The target is a gamma-glutamylcyclotransferase family protein from Pectinidae.

Target sequence: MSNSMFKVFVYGTLKRGQPNNKMMEGIFDGEVTYMGRGLTGKAYPLVISAAKWNLPCMLSVEGTGKKIHGEVFEVDQEMLGFLDLFEGHPDFYKRSQIIVQLTEDHDGRKLDPPGIHTCWCYFFLHYDRSYLTLPFLDNYNSWGPHGQMYDEEEREDNSKEAGKTKDGPR

Starting minibinder sequence: MLTKKKIEYKEAVKELAPEMFALIKKESRRIAKEEGTDNAPAIYHDMGVAFLNWLAGEVLKFREENK

Here is the predicted structure of the unmutated complex.
Amino acid sequence: MSNSMFKVFVYGTLKRGQPNNKMMEGIFDGEVTYMGRGLTGKAYPLVISAAKWNLPCMLSVEGTGKKIHGEVFEVDQEMLGFLDLFEGHPDFYKRSQIIVQLTEDHDGRKLDPPGIHTCWCYFFLHYDRSYLTLPFLDNYNSWGPHGQMYDEEEREDNSKEAGKTKDGPR
Amino acid sequence: MLTKKKIEYKEAVKELAPEMFALIKKESRRIAKEEGTDNAPAIYHDMGVAFLNWLAGEVLKFREENK
């Protein structure tokens, strides 16, 4: 097709079942299609920010940390533009292309061998070097064992109820 | 027609989005300075998330009230 589509690897709050996934469901008029789950081809640090809101931050230090589990979405130019705005690109988060090994398709079927894709990924750009002393994660879950839930209290009135049905299987 | 007019207004509003996020970015830097932190990007991200989540919530409330 002549419509340009871009692959975006998300690793944090934009993942399905995470606090901001609704941004990937068409609040904006751009095209968004879930492709599946994958793993980064190289290691990167994934840390939880010590800031008030406990944001997941992938750092652009290739070869350090772990290979990161995440999700791949296909988006059009309009949605990519929205994601750029949402992430404060290029001066807050900066997207760069990375290799992702897609291990599951959109239906959750395992892919063996994995599909190899080049994806855009939003890296946290300017960080204090102390970020590199934080625990390195290989997967983000806002309610995970890191004990630093994403701080969205005004939106979390329904999180207890929402977290027990459609978010179960991962 | 009315449908074409609504499409024109939607596009005009989308053209304002960069300016709206620029205001959020400017405010995030002011708040970071006020709090004595260099963490404007985290504040910006949370402000953007909070804004869009609030707006999405208002849309859902509106749809429910106007079924």

All structures and binding effects here are model predictions, and experiments might show something different.

## Positions 44, 46 and 54

With Tyr44 to Phe, Asp46 to Glu and Trp54 to Tyr, is the minibinder predicted to bind more tightly or more loosely? Much more loosely, so the starting design remains the parent sequence, the best so far on which each variant is built.

Binder Tyr44, in the second helix, hydrogen bonds to the backbone of target Leu85, which Phe cannot do without a hydroxyl. Glu may overreach the hydrogen bonds that binder Asp46 makes to target Trp53 and Tyr150. Binder Trp54 has no lasting contact. The variant cannot be placed reliably, so these explanations are inferences.

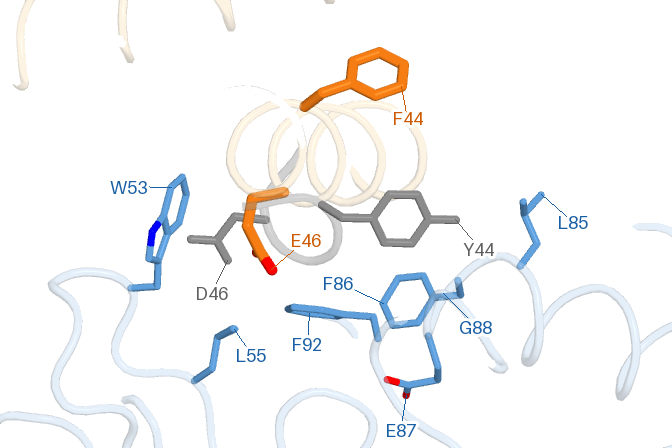
Asp46 to Glu and Tyr44 to Phe near target Trp53, Leu85 and Phe92, with old side chains gray, new ones orange and target residues blue. Each close-up shows one of several predicted models, with close polar atoms joined by dashes; the discussion ignores those that don't recur across predictions.

## Positions 29, 41, 52 and 53

Are Arg29 to Glu, Pro41 to Leu, Leu52 to Tyr and Asn53 to Trp tolerated without loss of affinity? No, predicted affinity falls sharply, and the binding position becomes uncertain.

Glu29 would put like charges together where binder Arg29 forms a salt bridge with target Asp91. The other substitutions enlarge side chains already in contact: Pro41 with target Phe92 and Phe124, Leu52 with target Met23, Phe82 and Phe86, and Asn53 through a hydrogen bond to target Asn20. Crowding is plausible.

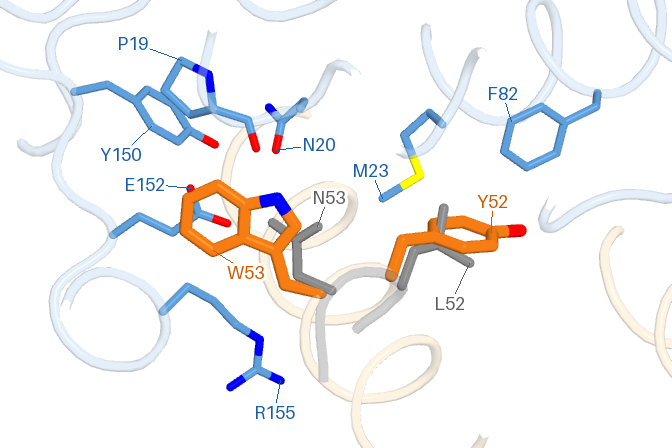
Asn53 to Trp and Leu52 to Tyr, overlaid on the parent's pose, near target Asn20, Met23 and Phe82.

## Positions 44, 45, 46 and 49

Do Tyr44 to Phe, His45 to Leu, Asp46 to Lys and Val49 to Ile leave binding intact? No, modelled binding is badly impaired, with no dependable arrangement of the chains.

Binder Val49 rests on target Phe86, and Ile is a modest change. The others alter three consecutive hydrogen-bonding residues, including His45, which bonds to target Glu87. Disrupting that polar cluster may explain the loss.

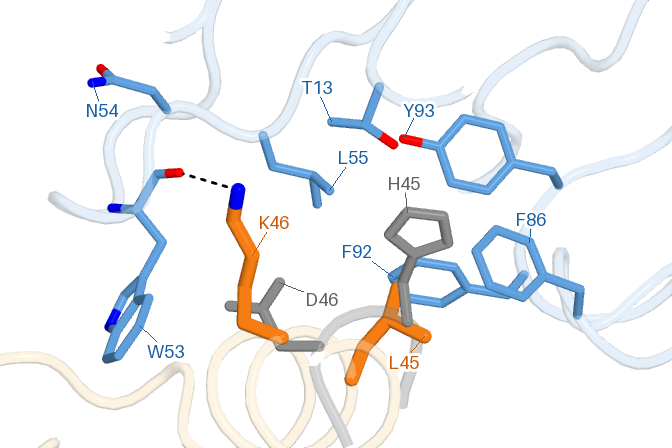
His45 to Leu and Asp46 to Lys near target Trp53, Leu55 and Phe86.

## Positions 17, 21, 37 and 39

Relative to the parent sequence, is the variant with Ala17 to Arg, Phe21 to His, Thr37 to Ser and Asn39 to Leu tighter or looser? It is predicted to be far looser, and its placement is unresolved.

Binder Phe21, in the first helix, lies against target Leu85, a hydrophobic contact that polar His may serve poorly. Ala17 and the loop residue Asn39 only graze the target, and Thr37 has no persistent contact.

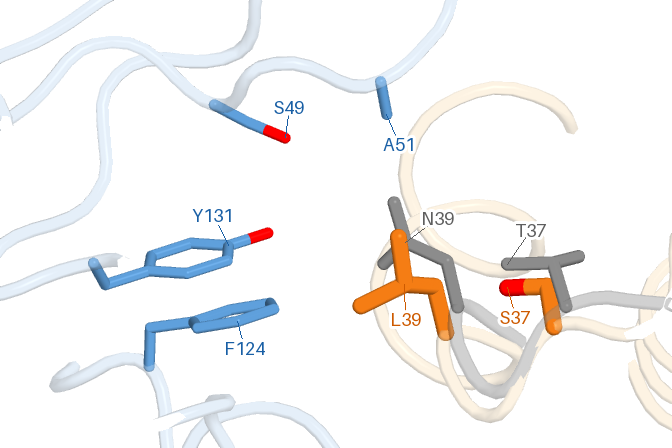
Asn39 to Leu and Thr37 to Ser, overlaid on the parent's pose, near target Ser49, Ala51 and Phe124.

## Positions 44, 46, 52 and 56

Can the binder take Tyr44 to Ile, Asp46 to Gly, Leu52 to Phe and Ala56 to Gln without losing affinity? No, the computed loss is large, and no trustworthy complex emerges.

Ile44 lacks both the hydroxyl and the ring that sits against target Gly88 and Phe92. Gly46 has no side chain to offer target Trp53 and may weaken the helix. The effects at binder positions 52 and 56 cannot be separated from these.

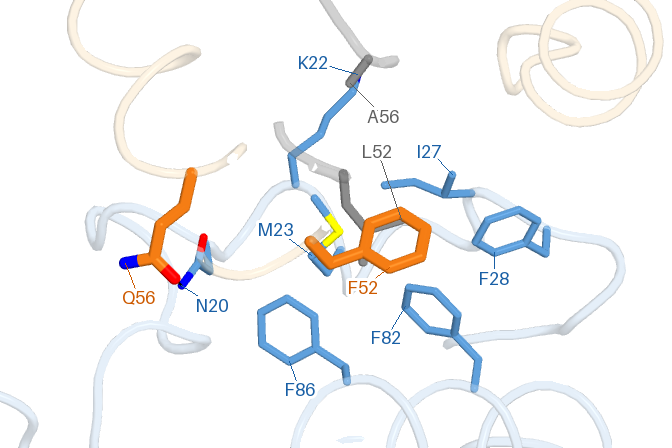
Leu52 to Phe and Ala56 to Gln near target Met23, Ile27 and Phe82.

## Positions 18, 25, 45 and 55

Does binding survive Pro18 to Ala, Lys25 to Ala, His45 to Asp and Leu55 to Lys intact? No, it is predicted to weaken, and the binder's position is in doubt.

Ala25 gives up binder Lys25's salt bridge to target Asp91 and its reach to Phe92. The contacts of binder Pro18 with target Leu85 and of His45 with target Glu87 may change too, while Leu55 has none to lose. No single cause is isolated.

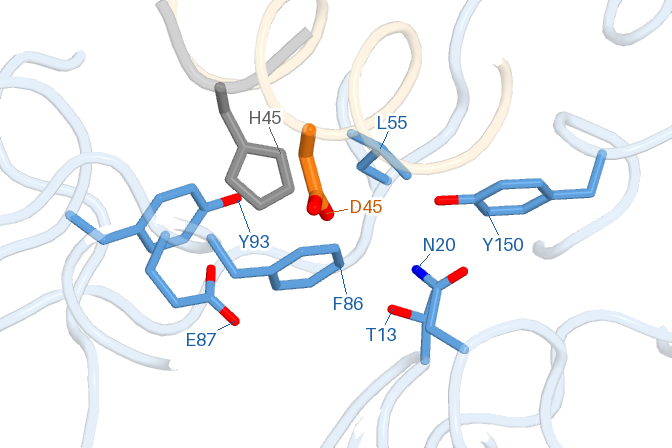
His45 to Asp near target Leu55, Glu87 and Tyr150.

## Positions 49, 52 and 56

Do Val49 to Ile, Leu52 to Phe and Ala56 to Ile make a tighter or a looser binder? Neither: predicted affinity roughly matches the parent sequence, which is kept.

Binder Ile49 adds target Asn20 to its Phe86 contact, Phe52 trades target Phe86 for Phe28, and Ile56 newly reaches target Lys22 and Ile27. This patch seems to accept larger hydrophobic residues without rewarding them.

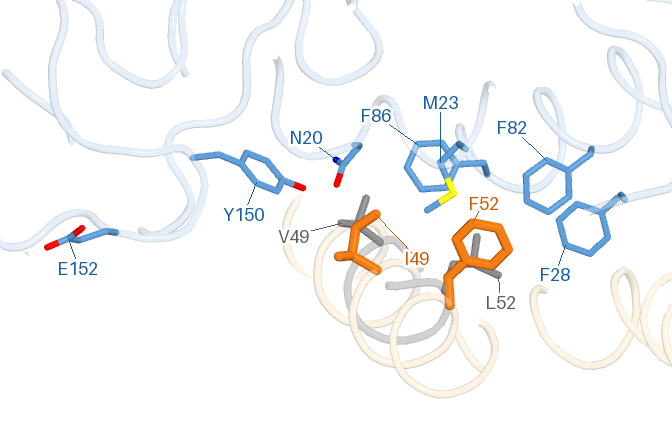
Val49 to Ile and Leu52 to Phe near target Asn20, Phe28 and Phe86.

## Positions 39, 44, 49 and 55

Are Asn39 to Leu, Tyr44 to Lys, Val49 to Pro and Leu55 to Ala tolerated? No, modelled affinity drops steeply, and the binding mode is unclear.

Pro49 probably distorts the binder's helix where it meets target Phe86, and Lys44 puts a flexible charge where a ring lay against target Phe92. Binder positions 39 and 55 have little contact to lose.

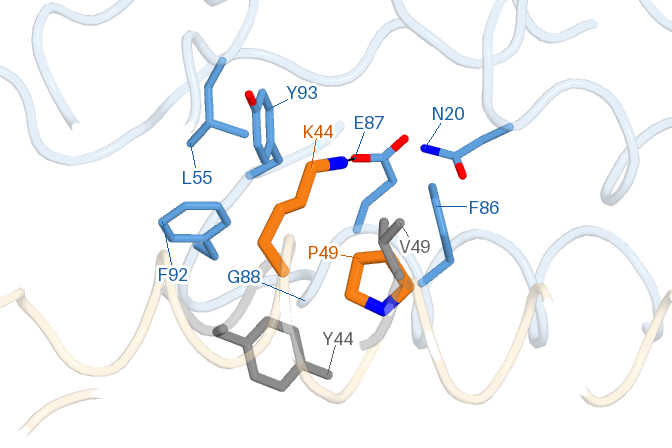
Tyr44 to Lys and Val49 to Pro near target Phe86, Gly88 and Phe92.

## Positions 21, 29, 40 and 46

Do Phe21 to Ile, Arg29 to His, Ala40 to Phe and Asp46 to Tyr leave binding intact? No, they impair predicted binding and leave the fit unsettled.

Bulky rings may not fit where binder Ala40 meets target Phe92 or Asp46 meets target Trp53. Ile21 and His29 also have less reach toward target Leu85 and Asp91, respectively.

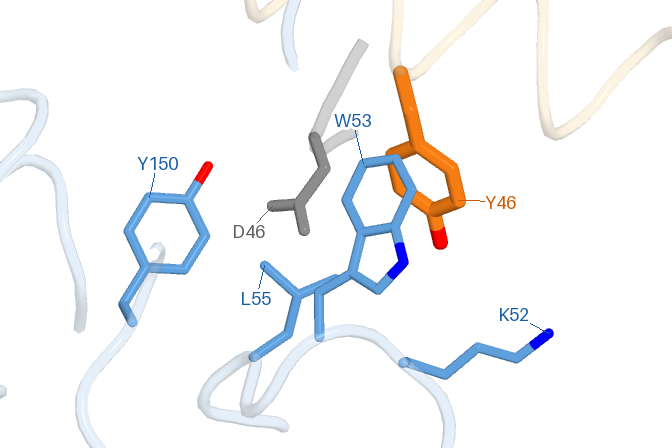
Asp46 to Tyr near target Lys52, Trp53 and Tyr150.

## Positions 17, 29 and 63

Is the variant with Ala17 to Lys, Arg29 to Tyr and Arg63 to Lys tighter or looser than the parent sequence? Tighter, by prediction, and it becomes the new parent sequence.

Where binder Ala17 only brushed target Leu85, Lys17 lies against it and forms a salt bridge with target Asp29. Tyr29 loses the arginine's contacts with target Asp91 and Phe92, and position 63 stays out of contact. The binder also shifts, bringing Ala56 onto target Phe28 and moving His45 from target Glu87 toward Asn20 and Tyr150. The new charge pair may help, but so may the shift.

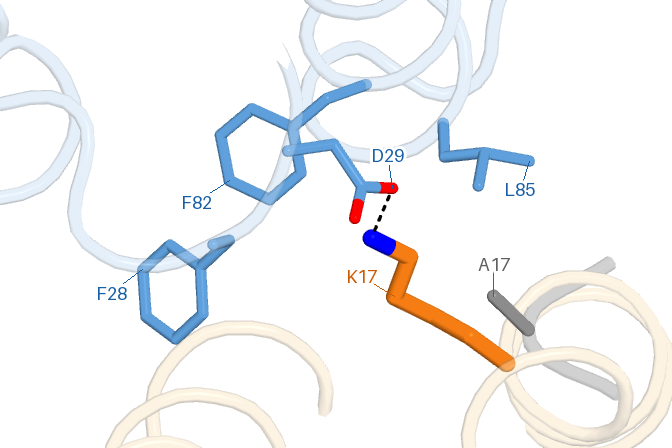
Ala17 to Lys near target Asp29, Phe82 and Leu85.

## Positions 25, 45 and 59

Is affinity maintained with Lys25 to Met, His45 to Ser and Val59 to Asn? No, it is predicted to fall a long way, with no well-defined complex.

Met25 cannot form a salt bridge with target Asp91, and Ser45 is probably too short to cover target Leu55, Phe86 and Tyr150 as histidine does. Binder Val59 has no regular target partner.

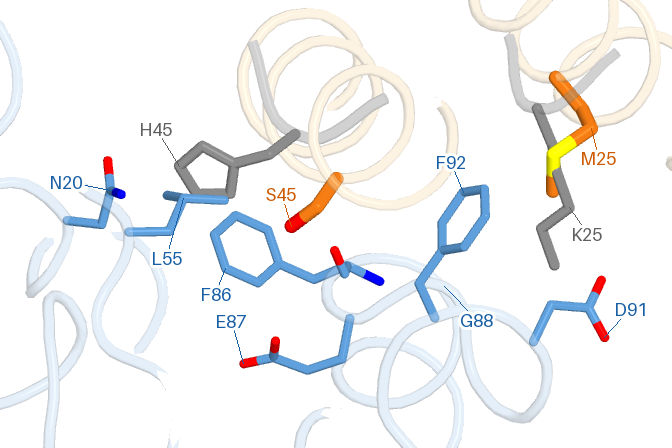
His45 to Ser and Lys25 to Met, overlaid on the parent's pose, near target Leu55, Phe86 and Asp91.

## Position 52

Does Leu52 to Asp leave binding intact? No, computed binding weakens.

Binder Leu52 nestles among target Met23, Phe28, Phe82 and Phe86, whereas Asp keeps only Met23 and Phe82. Other contacts come and go, but this lone substitution suggests that a short, charged side chain suits the hydrophobic patch poorly.

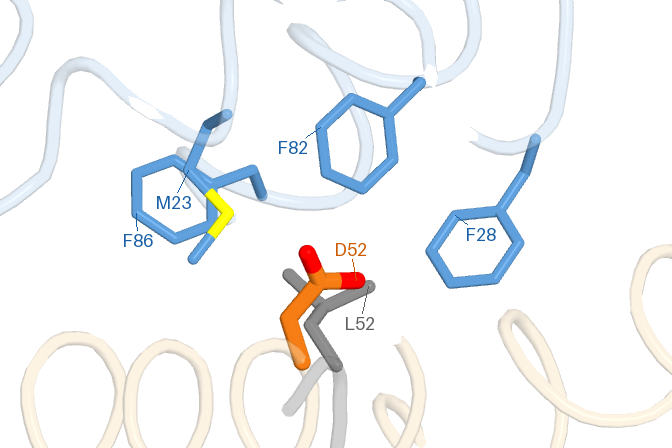
Leu52 to Asp among target Met23, Phe28, Phe82 and Phe86.

## Positions 14, 17, 39 and 42

Do Lys14 to Gln, Lys17 to Met, Asn39 to Val and Ala42 to Ile tighten or loosen binding? They loosen it greatly in the model.

Both binder lysines lose their salt bridges to target Asp29, although Lys10 picks one up. Val39 lets go of target Trp53, while Ile42 keeps that contact and adds target Leu55. Binder Ala40 also leaves target Phe92. The added packing seemingly cannot offset these losses.

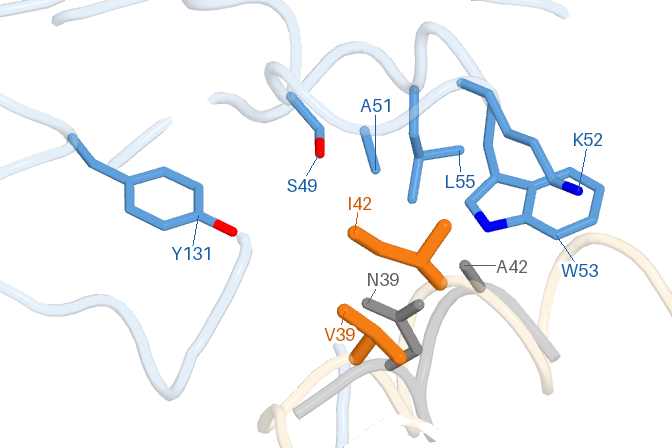
Ala42 to Ile and Asn39 to Val near target Ala51, Trp53 and Leu55.

## Position 41

Is Pro41 to Ala tolerated without loss of affinity? No, predicted affinity declines.

Either binder residue touches target Phe92 and Phe124, so the contacts do not explain the result. Proline's ring may fit these aromatics more snugly or stiffen the start of the second helix.

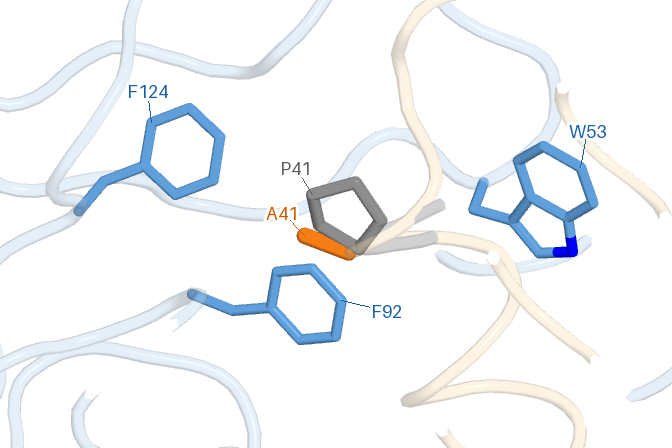
Pro41 to Ala near target Trp53, Phe92 and Phe124.

## Positions 14, 46 and 52

Do Lys14 to Arg, Asp46 to Thr and Leu52 to Phe preserve binding? No, it is expected to weaken.

Binder Arg14 pairs with target Glu78 instead of Asp29. Thr46 hydrogen bonds to target Trp53, where Asp46 has no stable contact in this parent, and Phe52 exchanges target Phe86 for Lys22. Binder Lys25 loses packing against target Asp91, but these mixed changes offer no clear cause.

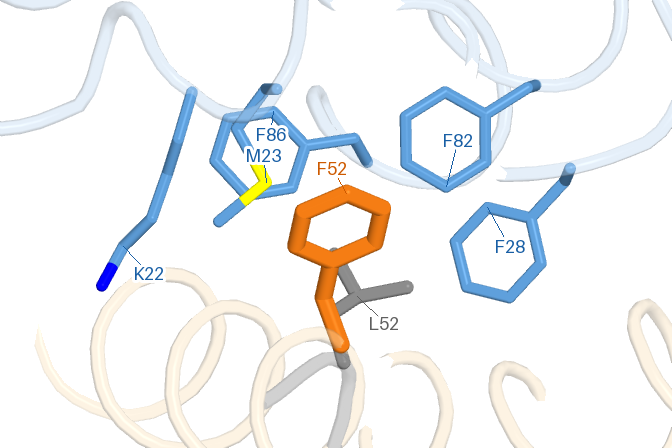
Leu52 to Phe near target Lys22, Phe28 and Phe86.

## Position 38

Relative to the parent sequence, is the Asp38 to Asn variant a tighter or a looser binder? Far tighter in the prediction, and it is carried forward as the parent sequence.

Neither form of this binder loop residue holds a contact with the target, so the effect looks indirect. Removing its charge may ease repulsion from nearby target Asp128. Elsewhere, binder Phe21 gains target Phe86 and Tyr29 hydrogen bonds to target Asp91, while Lys17 slips off target Leu85.

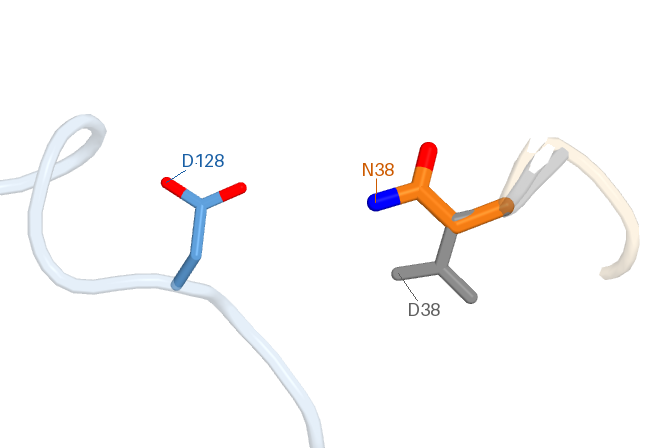
Asp38 to Asn near target Asp128.

## Positions 25, 29, 43 and 46

Are Lys25 to Phe, Tyr29 to Phe, Ile43 to Val and Asp46 to Gln tolerated? No, much of the predicted affinity is lost, along with any reliable placement.

The two phenylalanines remove both the salt bridge and the hydrogen bond to target Asp91, possibly leaving its charge unpartnered. Gln46 may also disturb packing against target Trp53, whereas binder Ile43 has no consistent contact.

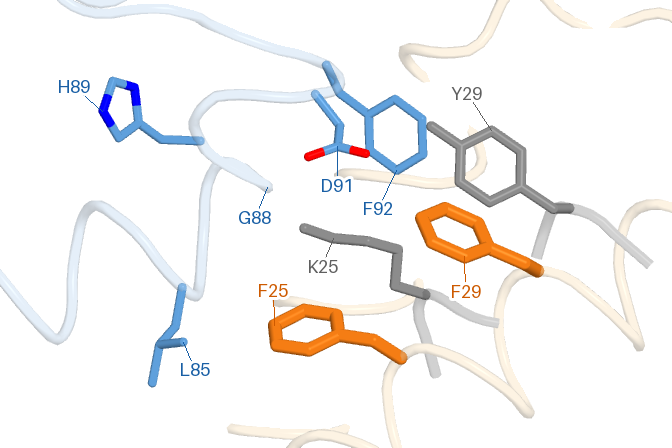
Lys25 to Phe and Tyr29 to Phe, overlaid on the parent's pose, near target Asp91 and Phe92.

## Positions 9, 11, 18 and 45

Do Tyr9 to Phe, Glu11 to Lys, Pro18 to Ile and His45 to Asp leave binding intact? Yes, predicted binding improves, and all four substitutions are kept.

Binder positions 9 and 11 remain out of contact, and Ile18 meets target Leu85 more lightly than proline does. Asp45 gives up target Phe86 but keeps Leu55 and the hydrogen bond to Tyr150, while binder Asp46 regains its bond to target Trp53. The cause of the gain is unclear. His45 to Asp also appears in an earlier, weaker variant, so context probably matters.

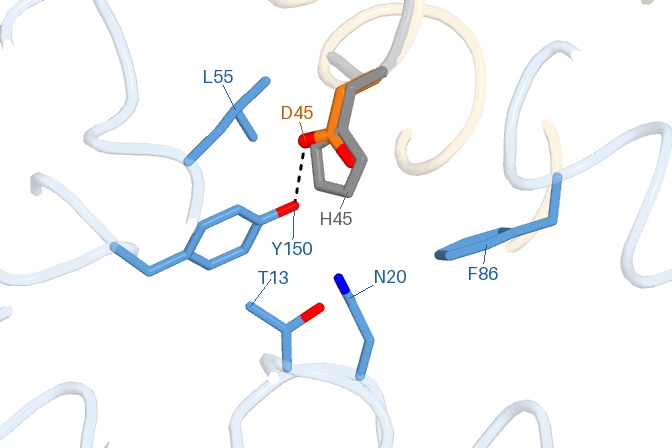
His45 to Asp near target Leu55, Phe86 and Tyr150.

## What the target asks of a binder

That last variant is the best overall, predicted to bind far better than the start and with a confidently modelled interface. It carries Tyr9 to Phe, Glu11 to Lys, Ala17 to Lys, Pro18 to Ile, Arg29 to Tyr, Asp38 to Asn, His45 to Asp and Arg63 to Lys.

Final sequence: MLTKKKIEFKKAVKELKIEMFALIKKESYRIAKEEGTNNAPAIYDDMGVAFLNWLAGEVLKFKEENK

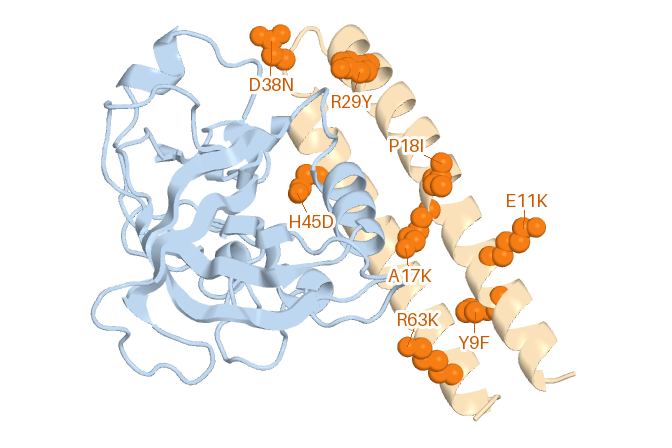
The final complex, with the target pale blue, the binder pale orange and side chains that differ from the start as orange spheres.

The predictions favor hydrophobic binder residues against the target's nonpolar surface: Leu52 among Met23, Phe28, Phe82 and Phe86, Phe21 against Leu85 and Phe86, and Pro41 against Phe92 and Phe124. They also favor neutral Asn over Asp at binder position 38. Single substitutions support the choices at 38, 41 and 52.

The polar preferences rest on combined substitutions and are less certain. They favor binder Tyr44 bonding to the backbone of target Leu85, Lys25 and Tyr29 pairing with target Asp91, Asp or His at 45 bonding to target Tyr150, Asp46 beside target Trp53, and Lys14 near target Glu78 or Asp29.

The predictions argue against a negative charge at binder position 52, replacing Pro41, stripping target Asp91 of its partners, or placing proline midway along the second helix. Extra hydrophobic bulk at binder positions 49, 52 and 56 brings no predicted gain.